# Side-chain changes in a nanobody against an unannotated Glutamicibacter halophytocola protein

The target was an unannotated protein from Glutamicibacter halophytocola, possibly a single domain of it: MVLGHAFDIPGITVDTHFGRLSRRFEWTKSMDPVKVELEVGELIPQKEWTNLSQRMIWHGRRICHSRKPACGACPLAKICPSVGIGEMDKERAKLLVKTDKDFR

The starting nanobody, numbered sequentially along its chain, was: QVQLQESGGGLVQPGGSLRLSCAASGLFSFFSIMSWYRQAPGKERELVATTFIIPGNVQYADSVKGRFTISRDNAKNTVSLQMNSLKPEDTAVYYCNLEEFYGLGAENYWGQGTQVTVSS

Folding the sequences together gives this model.
Amino acid sequence: MVLGHAFDIPGITVDTHFGRLSRRFEWTKSMDPVKVELEVGELIPQKEWTNLSQRMIWHGRRICHSRKPACGACPLAKICPSVGIGEMDKERAKLLVKTDKDFR
Amino acid sequence: QVQLQESGGGLVQPGGSLRLSCAASGLFSFFSIMSWYRQAPGKERELVATTFIIPGNVQYADSVKGRFTISRDNAKNTVSLQMNSLKPEDTAVYYCNLEEFYGLGAENYWGQGTQVTVSS
């Protein structure tokens, strides 16, 4: 049993988007969310964890999709070791980018 | 507002070394890249090196590979550029850049620049 609720203790929120992106950026190789949290947490100052989690999750929802990520529209393409696993054409990639409306 | 302050520039002989530093202050997301650019007289500003959150996510211009090393100190909010084996063609004003991402868009922040001169 977790004493208190899970989000009172500092931690990285690792959902499927965060996990996927962490692996695509090669921050970790793990598929286990607990292990991902620990490994990425060792690389990043704790004060940044909440903001990083939010930005990673939304980046994964909007641009770096599980199927056919929009790499041609990705602002991180130049430092991403996984660039090219998805759509590289800039115009076609823009059509794959999702906004808040796409999730209603 | 994010402010960037470069330091470490100066005059050095060919083959020498310099270490540039850039301190970032203000509120910004760690979901950002930090880069060094340079601009020589009469030339366009060019990317020298860029880094994401961790050391494995880096890119260098071909002209500096093996001689320059970018590093990001997340605890101090600084990015550094270790420049070894300096050549006269490395003479330029060096600028620190932070690019913070919002969907497809980004906000760019620039320092005022620091002069590096490689001359005998």

All structures and binding outcomes described here were computed, and none was measured.

## Phe30Val, Phe52Leu and Pro55Ala

In the binder's CDR1, Phe30 lay against target Ile44, Pro45 and Glu48. In CDR2, Phe52 touched target Phe25, Trp27, Leu76 and Ile79, while Pro55 had no stable contact. With these changes, predicted affinity rose, and all three were kept. Val30 met the target's helical Asn51, Leu52 and Arg55, binder Leu52 retained only Ile79, and Ala55 reached target Trp27 and Leu43. Smaller side chains may have let the binder reseat, since its Ile33 and Ser35 also gained contacts.

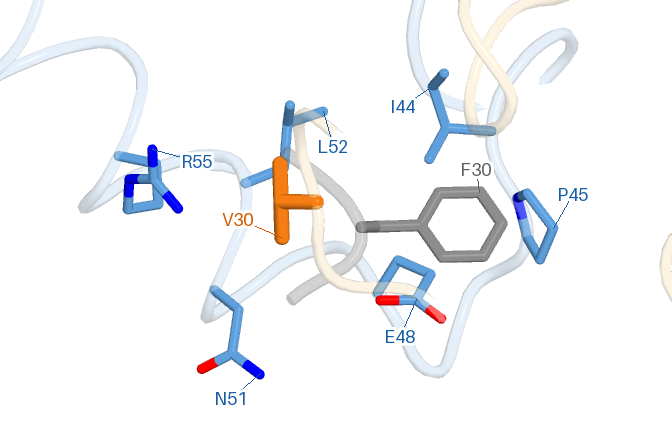
Phe30Val near target Ile44, Glu48, Leu52 and Arg55, with the old side chain gray, the new one orange and target residues blue. Throughout, dashed lines are the polar contacts of just the one model drawn; the text follows the consensus of the predictions, so the two can differ.

## Gly56Pro, Glu100Asn, Phe101Val and Gly105His

Of these binder residues, only Phe101 in CDR3 engaged the target, hydrogen-bonding through its backbone to Arg55 and resting on Pro75 and Leu76. The variant was predicted to bind more tightly than the best design so far, and replaced it. Val101 preserved those interactions, so a ring seemed unnecessary. Pro56 grazed target Leu43, while Asn100 and His105 made no steady contact. Proline may have stiffened CDR2, but the contacts did not explain the gain.

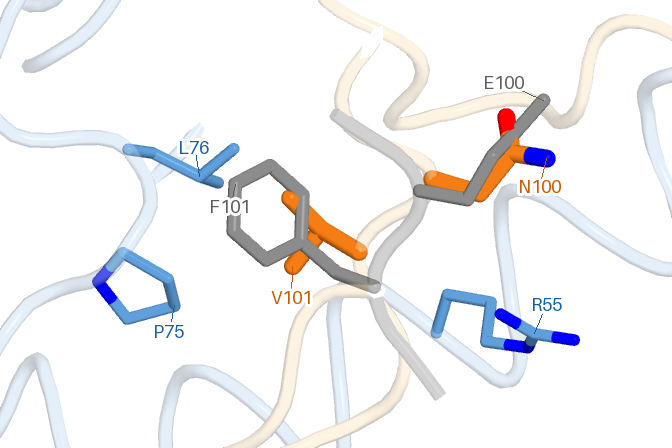
Phe101Val and Glu100Asn, with target Arg55, Pro75 and Leu76.

## Ile33Leu, Ser35Asn, Pro56Arg and Asn57Ser

Binder Ile33 covered target Leu76, Lys78 and Ile79, Ser35 hydrogen-bonded to Lys78, and Pro56 brushed Leu43. Binder Asn57 bonded to target Trp27 and the Phe25 backbone and touched Ile79. Versus the best design so far, this variant was predicted to be much the weaker binder. Leu33 lost Leu76, Asn35 lost the Lys78 bond, Arg56 found no partner and Ser57 lost the Phe25 bond. Even conservative replacements apparently disturbed a close fit.

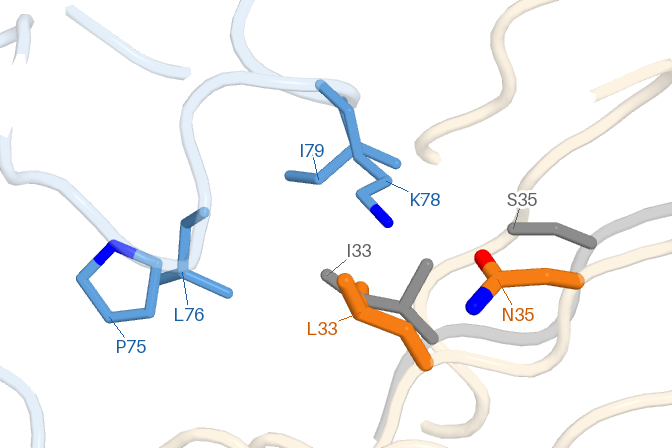
Ile33Leu and Ser35Asn, with target Leu76, Lys78 and Ile79.

## Phe31Tyr, Thr51Gly, Ile54Glu and Glu99Ser

Binder Phe31 sat against target Arg55, Met56, His59 and Leu76. Binder Thr51 skimmed target Ile79, Ile54 touched Ile44, and Glu99 formed a salt bridge with Lys78. Together, the changes sharply reduced predicted affinity. Tyr31 lost His59, Gly51 still skimmed Ile79, Ser99 gave up the salt bridge, and Glu54 lay beside target Glu48. Trading an attractive charge pair for a repulsive one plausibly contributed.

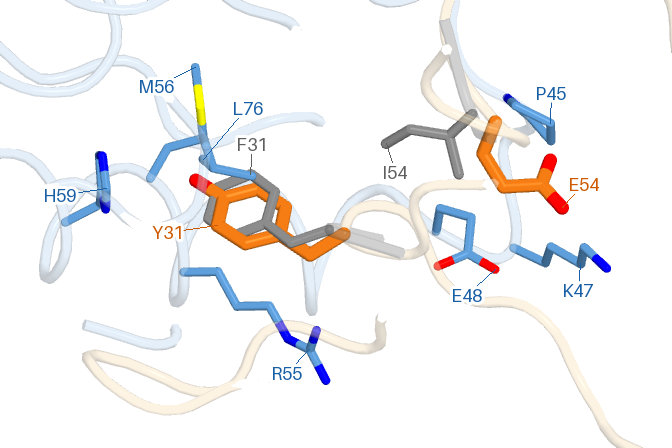
Phe31Tyr and Ile54Glu, with target Glu48, Arg55, Met56 and His59.

## Ile54Ser, Asn57Lys, Val101Met and Gly103Asp

Binder Ile54 touched target Ile44, Asn57 bonded to Phe25 and Trp27, Val101 rested on Pro75 and Leu76, and Gly103 grazed Arg62, Ile63 and Pro75. After these changes, the binder was expected to hold the target far more loosely. No reliable arrangement of the complex emerged, so the loss could not be traced to particular contacts.

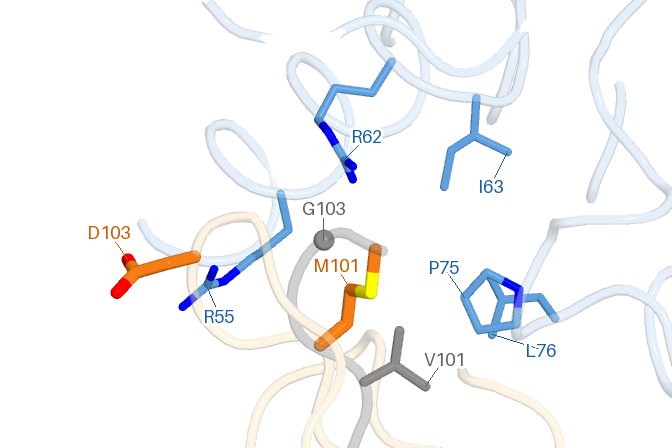
Val101Met and Gly103Asp, with target Arg55, Arg62, Pro75 and Leu76.

## Leu52Ile, Asn57Ile and Leu104Thr

Binder Leu52 touched target Ile79, Asn57 bonded to Phe25 and Trp27, and Leu104 in CDR3 lay on Ile63 and Val97. With these replacements, predicted affinity fell steeply. Ile52 kept its partner, but Ile57 merely leaned on Trp27 and Thr104 lost Val97. A hydrocarbon side chain cannot supply asparagine's hydrogen bonds, which probably added to the cost of reduced CDR3 packing.

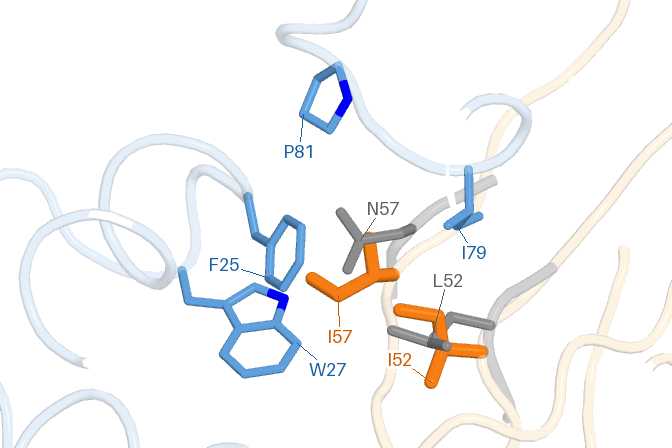
Asn57Ile and Leu52Ile, with target Phe25, Trp27 and Ile79.

## Leu52Phe, Asn57Thr and Val58Thr

Within CDR2, Leu52 and Asn57 both touched target Ile79, Asn57 also bonded to Phe25 and Trp27, and Val58 had no regular partner. The variant was predicted to bind about as tightly as the best design so far, and was not adopted. Thr57 kept both bonds and reached target Pro81, Phe52 regained Phe25 and Trp27, and Thr58 brushed Ile79. A hydroxyl could apparently stand in for the amide in this setting.

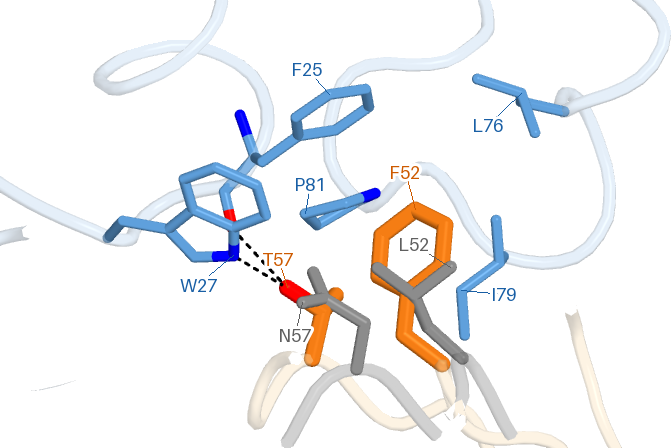
Asn57Thr and Leu52Phe, with target Phe25, Trp27, Ile79 and Pro81.

## Phe31Trp, Leu52Ala and Gly103Ile

Binder Phe31 lay among target Arg55, Met56, His59 and Leu76, binder Leu52 met Ile79, and Gly103 lightly touched Arg62, Ile63 and Pro75. Versus the best design so far, the variant was probably a far weaker binder, as modelled. The binder shifted, and Trp31 left His59 and Leu76 for target Asn51 and Leu52. Ala52 kept Ile79, while Ile103 made no lasting contact. The larger ring may have been too bulky for the original site.

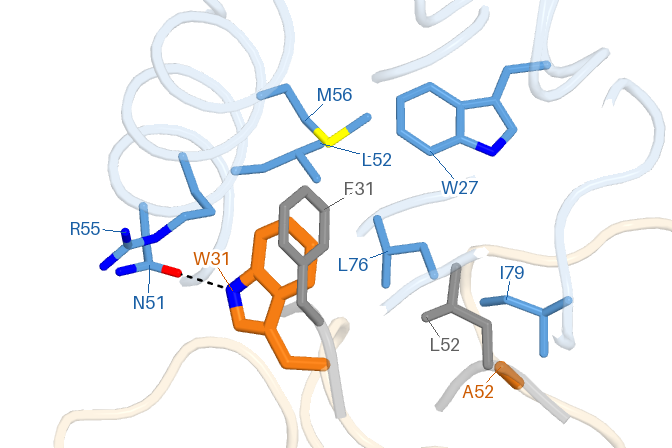
Phe31Trp and Leu52Ala, with target Trp27, Asn51, Arg55, Leu76 and Ile79.

## Thr50Glu, Asn57Ala and Glu99Arg

Binder Thr50 rested on target Lys78 and Ile79, Asn57 bonded to Phe25 and Trp27, and Glu99 paired with Lys78. This combination greatly reduced predicted affinity. The complex could not be modelled with confidence. On chemical grounds, Arg99 might have repelled Lys78, and Ala57 could offer no side-chain hydrogen bonds.

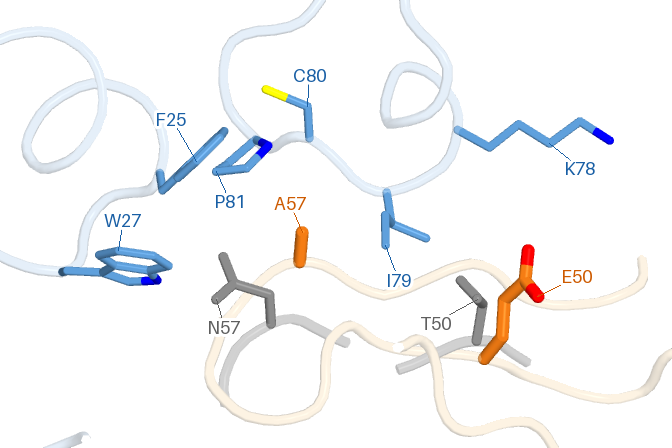
Asn57Ala and Thr50Glu, with target Phe25, Trp27, Lys78 and Ile79.

## Phe31Tyr, Ala55Tyr and Leu104Ile

Binder Phe31 contacted target Arg55, Met56, His59 and Leu76, Ala55 touched Trp27, and Leu104 spanned Ile63 and Val97. After the changes, the binder's predicted hold was much looser. Tyr31 bonded to the backbone of Arg55 and Met56 but lost packing on Met56 and His59. Tyr55 added target Ile44, and Ile104 lost Val97. The new contacts apparently did not repay those lost.

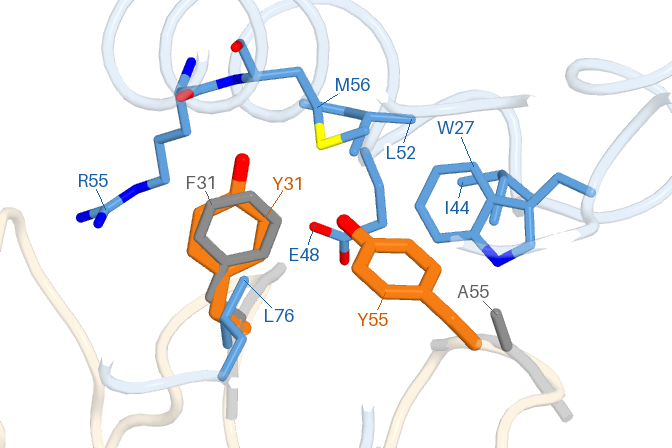
Phe31Tyr and Ala55Tyr, with target Trp27, Ile44, Arg55 and Met56.

## Val30Ile, Thr50Asn, Thr51Ala and Tyr102Glu

Binder Val30 lay along target Glu48, Asn51, Leu52 and Arg55. Binder Thr50 touched target Lys78 and Ile79, Thr51 skimmed Ile79, and Tyr102 leaned on Arg55. With these changes, computed affinity fell. Ile30 lost Glu48, Asn50 lost Lys78, and Ala51 still skimmed Ile79. Glu102 formed a salt bridge with Arg55, but such pairs compete with water, and it may not have offset the lost packing.

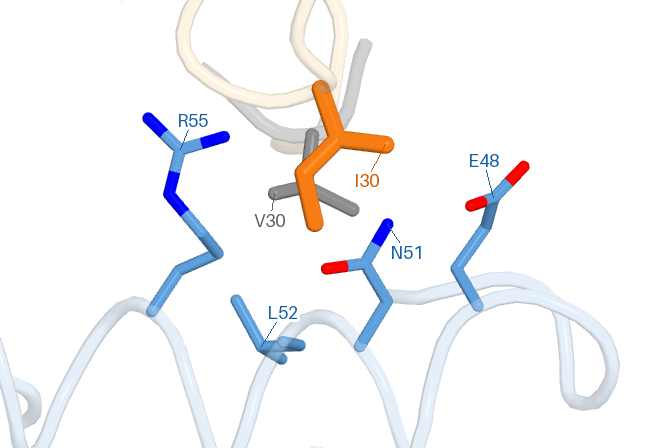
Val30Ile, with target Glu48, Asn51, Leu52 and Arg55.

## Phe28Ile, Ile53Val, Asn100Asp and Val101Ile

Among these binder residues, only Val101 steadily engaged the target, at Arg55, Pro75 and Leu76. The variant was predicted to bind about as well as the best design so far, which was retained. Ile101 reproduced valine's contacts and the others remained unengaged, suggesting that either branched hydrocarbon suited position 101. Binder Ser35 lost its bond to target Lys78, and binder Lys76 approached the like-charged target Lys47, without evident net cost.

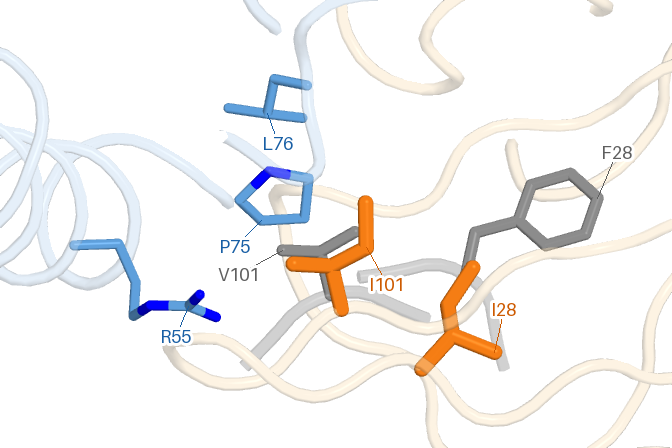
Val101Ile and Phe28Ile, with target Arg55, Pro75 and Leu76.

## Ile33Arg, Thr51Asn, Ile54Thr and Glu99Met

Binder Ile33 covered target Leu76, Lys78 and Ile79, Thr51 grazed Ile79, Ile54 met Ile44, and Glu99 paired with Lys78. Versus the best design so far, this was predicted to be the weaker binder. In a shifted complex, Arg33 bonded to the Lys78 backbone but lost Leu76, Asn51 disengaged, and Thr54 only brushed Ile44. Met99 lay against Lys78 and Ile79 without a salt bridge. Poorer charge pairing and hydrophobic contact could both have mattered.

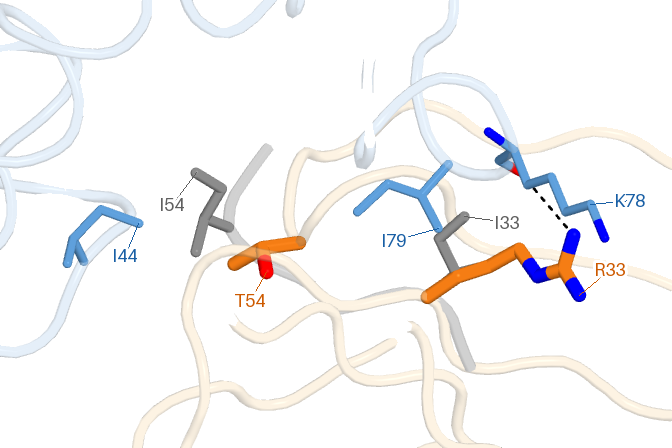
Ile33Arg and Ile54Thr, with target Ile44, Lys78 and Ile79 and the old binder laid onto the new pose.

## Phe31Arg, Thr50Ile and Tyr102Leu

Binder Phe31 and Tyr102 both touched target Arg55, with Phe31 extending to Met56, His59 and Leu76, while Thr50 met Lys78 and Ile79. The changes were strongly affinity-reducing in the prediction. Arg31 retained only the like-charged Arg55. Ile50 kept its partners and Leu102 took up His59 and Leu76, but binder Ile33 lost Lys78 and Ile79. Repulsion in place of aromatic packing was a likely contributor.

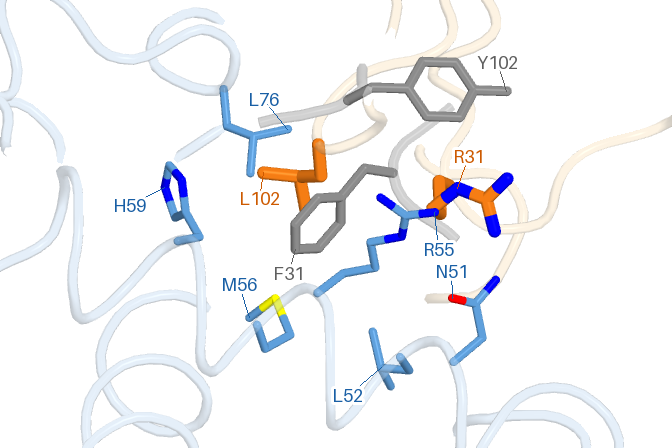
Phe31Arg and Tyr102Leu, with target Arg55, Met56, His59 and Leu76.

## Val58Thr, Ala106Val and Glu107Asp

Neither Val58 in CDR2 nor Ala106 and Glu107 in CDR3 steadily touched the target. After these changes, the binder was predicted to hold on more tightly, and it became the best design so far. Only Val106 reached the target, grazing Pro75. Elsewhere, binder Asn57 gained a bond to the target Ile79 backbone and Pro56 settled on Leu43, although Thr50 lost Ile79. The benefit may have come indirectly, through loop positioning.

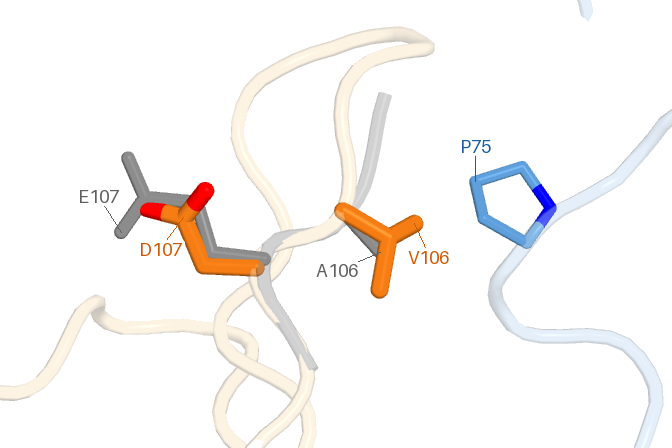
Ala106Val and Glu107Asp, with target Pro75.

## Phe31Thr, Thr50Asp and Val101Thr

Binder Phe31 now touched target Arg55, Met56 and Leu76, Thr50 touched Lys78, and Val101 lay on Pro75 and Leu76. With these changes, predicted affinity dropped. Thr31 lost Met56 and Thr101 lost Leu76. Asp50 formed a salt bridge with Lys78, but binder Tyr37 lost its bond to that lysine and Asn57 left target Ile79. Polar threonines probably covered the hydrophobic surface less well.

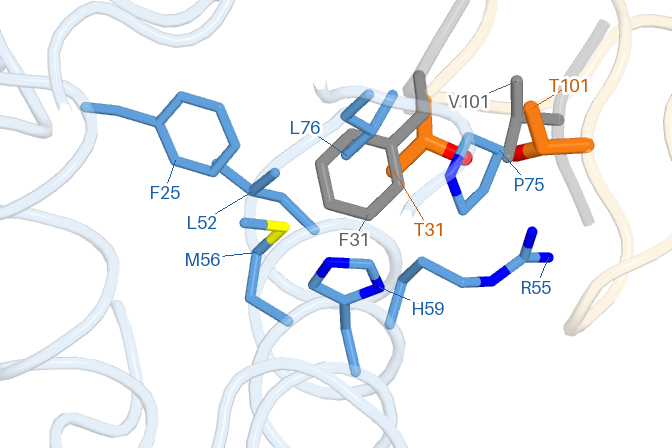
Phe31Thr and Val101Thr, with target Arg55, Met56, Pro75 and Leu76.

## Phe31Tyr, Gly103Lys and Leu104Phe

Binder Phe31 rested on target Arg55, Met56 and Leu76, Gly103 skimmed Arg55, Trp58 and Pro75, and Leu104 met Ile63 and Val97. The variant was predicted to bind less tightly than the best design so far. Lys103 and Phe104 reached target Trp58, and Phe104 added Arg62. Tyr31, however, moved to target Glu48, Asn51 and Leu52 while binder Val30 lost contacts there. This rearrangement of CDR1 may have outweighed the CDR3 gains.

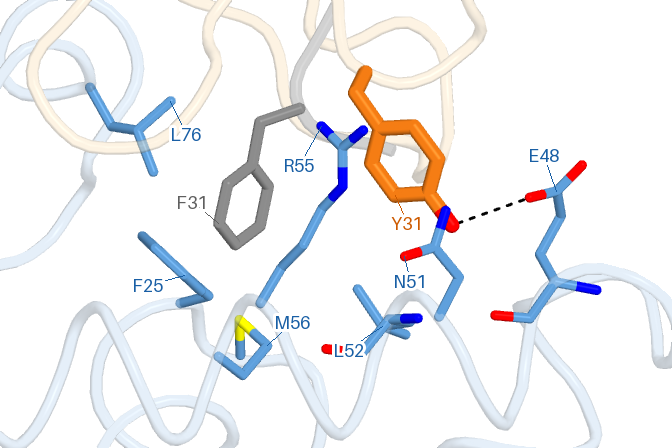
Phe31Tyr, with target Glu48, Asn51, Leu52, Arg55, Met56 and Leu76.

## Phe31Ser, Thr51Arg and Leu52Ile

Binder Phe31 covered target Arg55, Met56 and Leu76, while Thr51 grazed Ile79 and binder Leu52 lay against it. Versus the best design so far, the variant was expected to be a much weaker binder. Ser31 made only glancing contact, Arg51 gained nothing, and Ile52 added target Phe25. Binder Ile54 lost target Ile44, and Asn57 lost its Ile79 bond. Serine was probably too small to fill the ring's place.

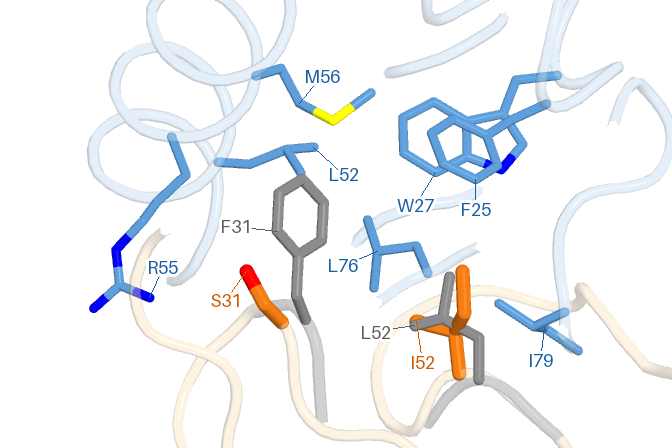
Phe31Ser and Leu52Ile, with target Phe25, Arg55, Met56, Leu76 and Ile79.

## Ser29Asp, Asn57Thr and Leu104Pro

Binder Ser29 had no stable partner, Asn57 bonded to target Trp27 and the Phe25 and Ile79 backbones, and Leu104 touched Ile63 and Val97. The changes reduced predicted affinity. Asp29 formed a salt bridge with target Arg55, but Thr57 lost both backbone bonds and Pro104 disengaged. These losses probably outweighed the new charge pair, and threonine appeared to be a context-dependent substitute at position 57.

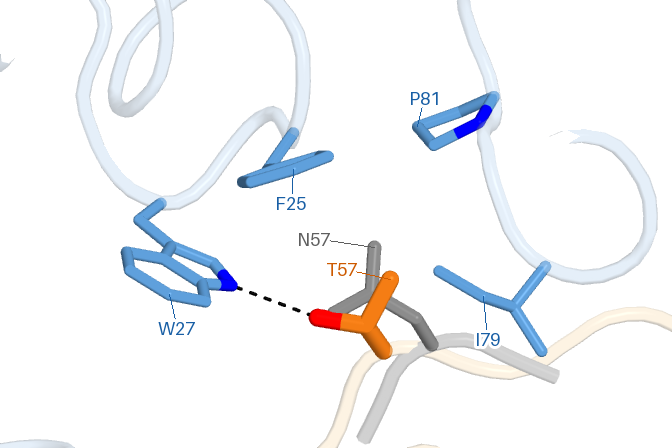
Asn57Thr, with target Phe25, Trp27 and Ile79.

## The final design and what the predictions favored

The best design overall was the variant that introduced Val58Thr, Ala106Val and Glu107Asp. It also carried Phe30Val, Phe52Leu, Pro55Ala, Gly56Pro, Glu100Asn, Phe101Val and Gly105His. Its interface was modelled confidently, and it was predicted to bind far more tightly than the starting nanobody.

Its sequence was: QVQLQESGGGLVQPGGSLRLSCAASGLFSVFSIMSWYRQAPGKERELVATTLIIAPNTQYADSVKGRFTISRDNAKNTVSLQMNSLKPEDTAVYYCNLENVYGLHVDNYWGQGTQVTVSS

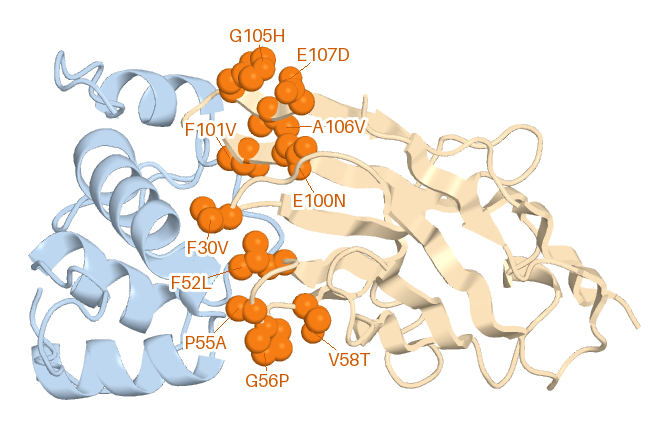
The final complex, with the target pale blue, the binder pale orange and side chains that differ from the start as orange spheres.

Because changes always came in groups, preferences at single positions remained inferences. The predictions favored hydrophobic side chains of matched size: binder Val30 along the target helix around Asn51, Phe31 against Arg55, Met56 and Leu76, and Ile33 over Leu76 and Ile79. In CDR2 they favored leucine or phenylalanine at 52 against target Ile79, with Ile54, Ala55 and Pro56 covering target Trp27, Leu43 and Ile44. In CDR3 they favored valine or isoleucine at 101 on target Pro75 and Leu76, and leucine at 104 on Ile63 and Val97.

The favored polar anchors were binder Asn57, bonding to target Trp27 and nearby backbone, and binder Glu99, pairing with target Lys78 alongside Ser35, Tyr37 and Thr50. Every variant that replaced Phe31, Glu99 or Leu104 was predicted to bind more weakly. The predictions also argued against an acid near target Glu48, a base near Arg55 or Lys78, and giving up established packing or hydrogen bonds for a new salt bridge.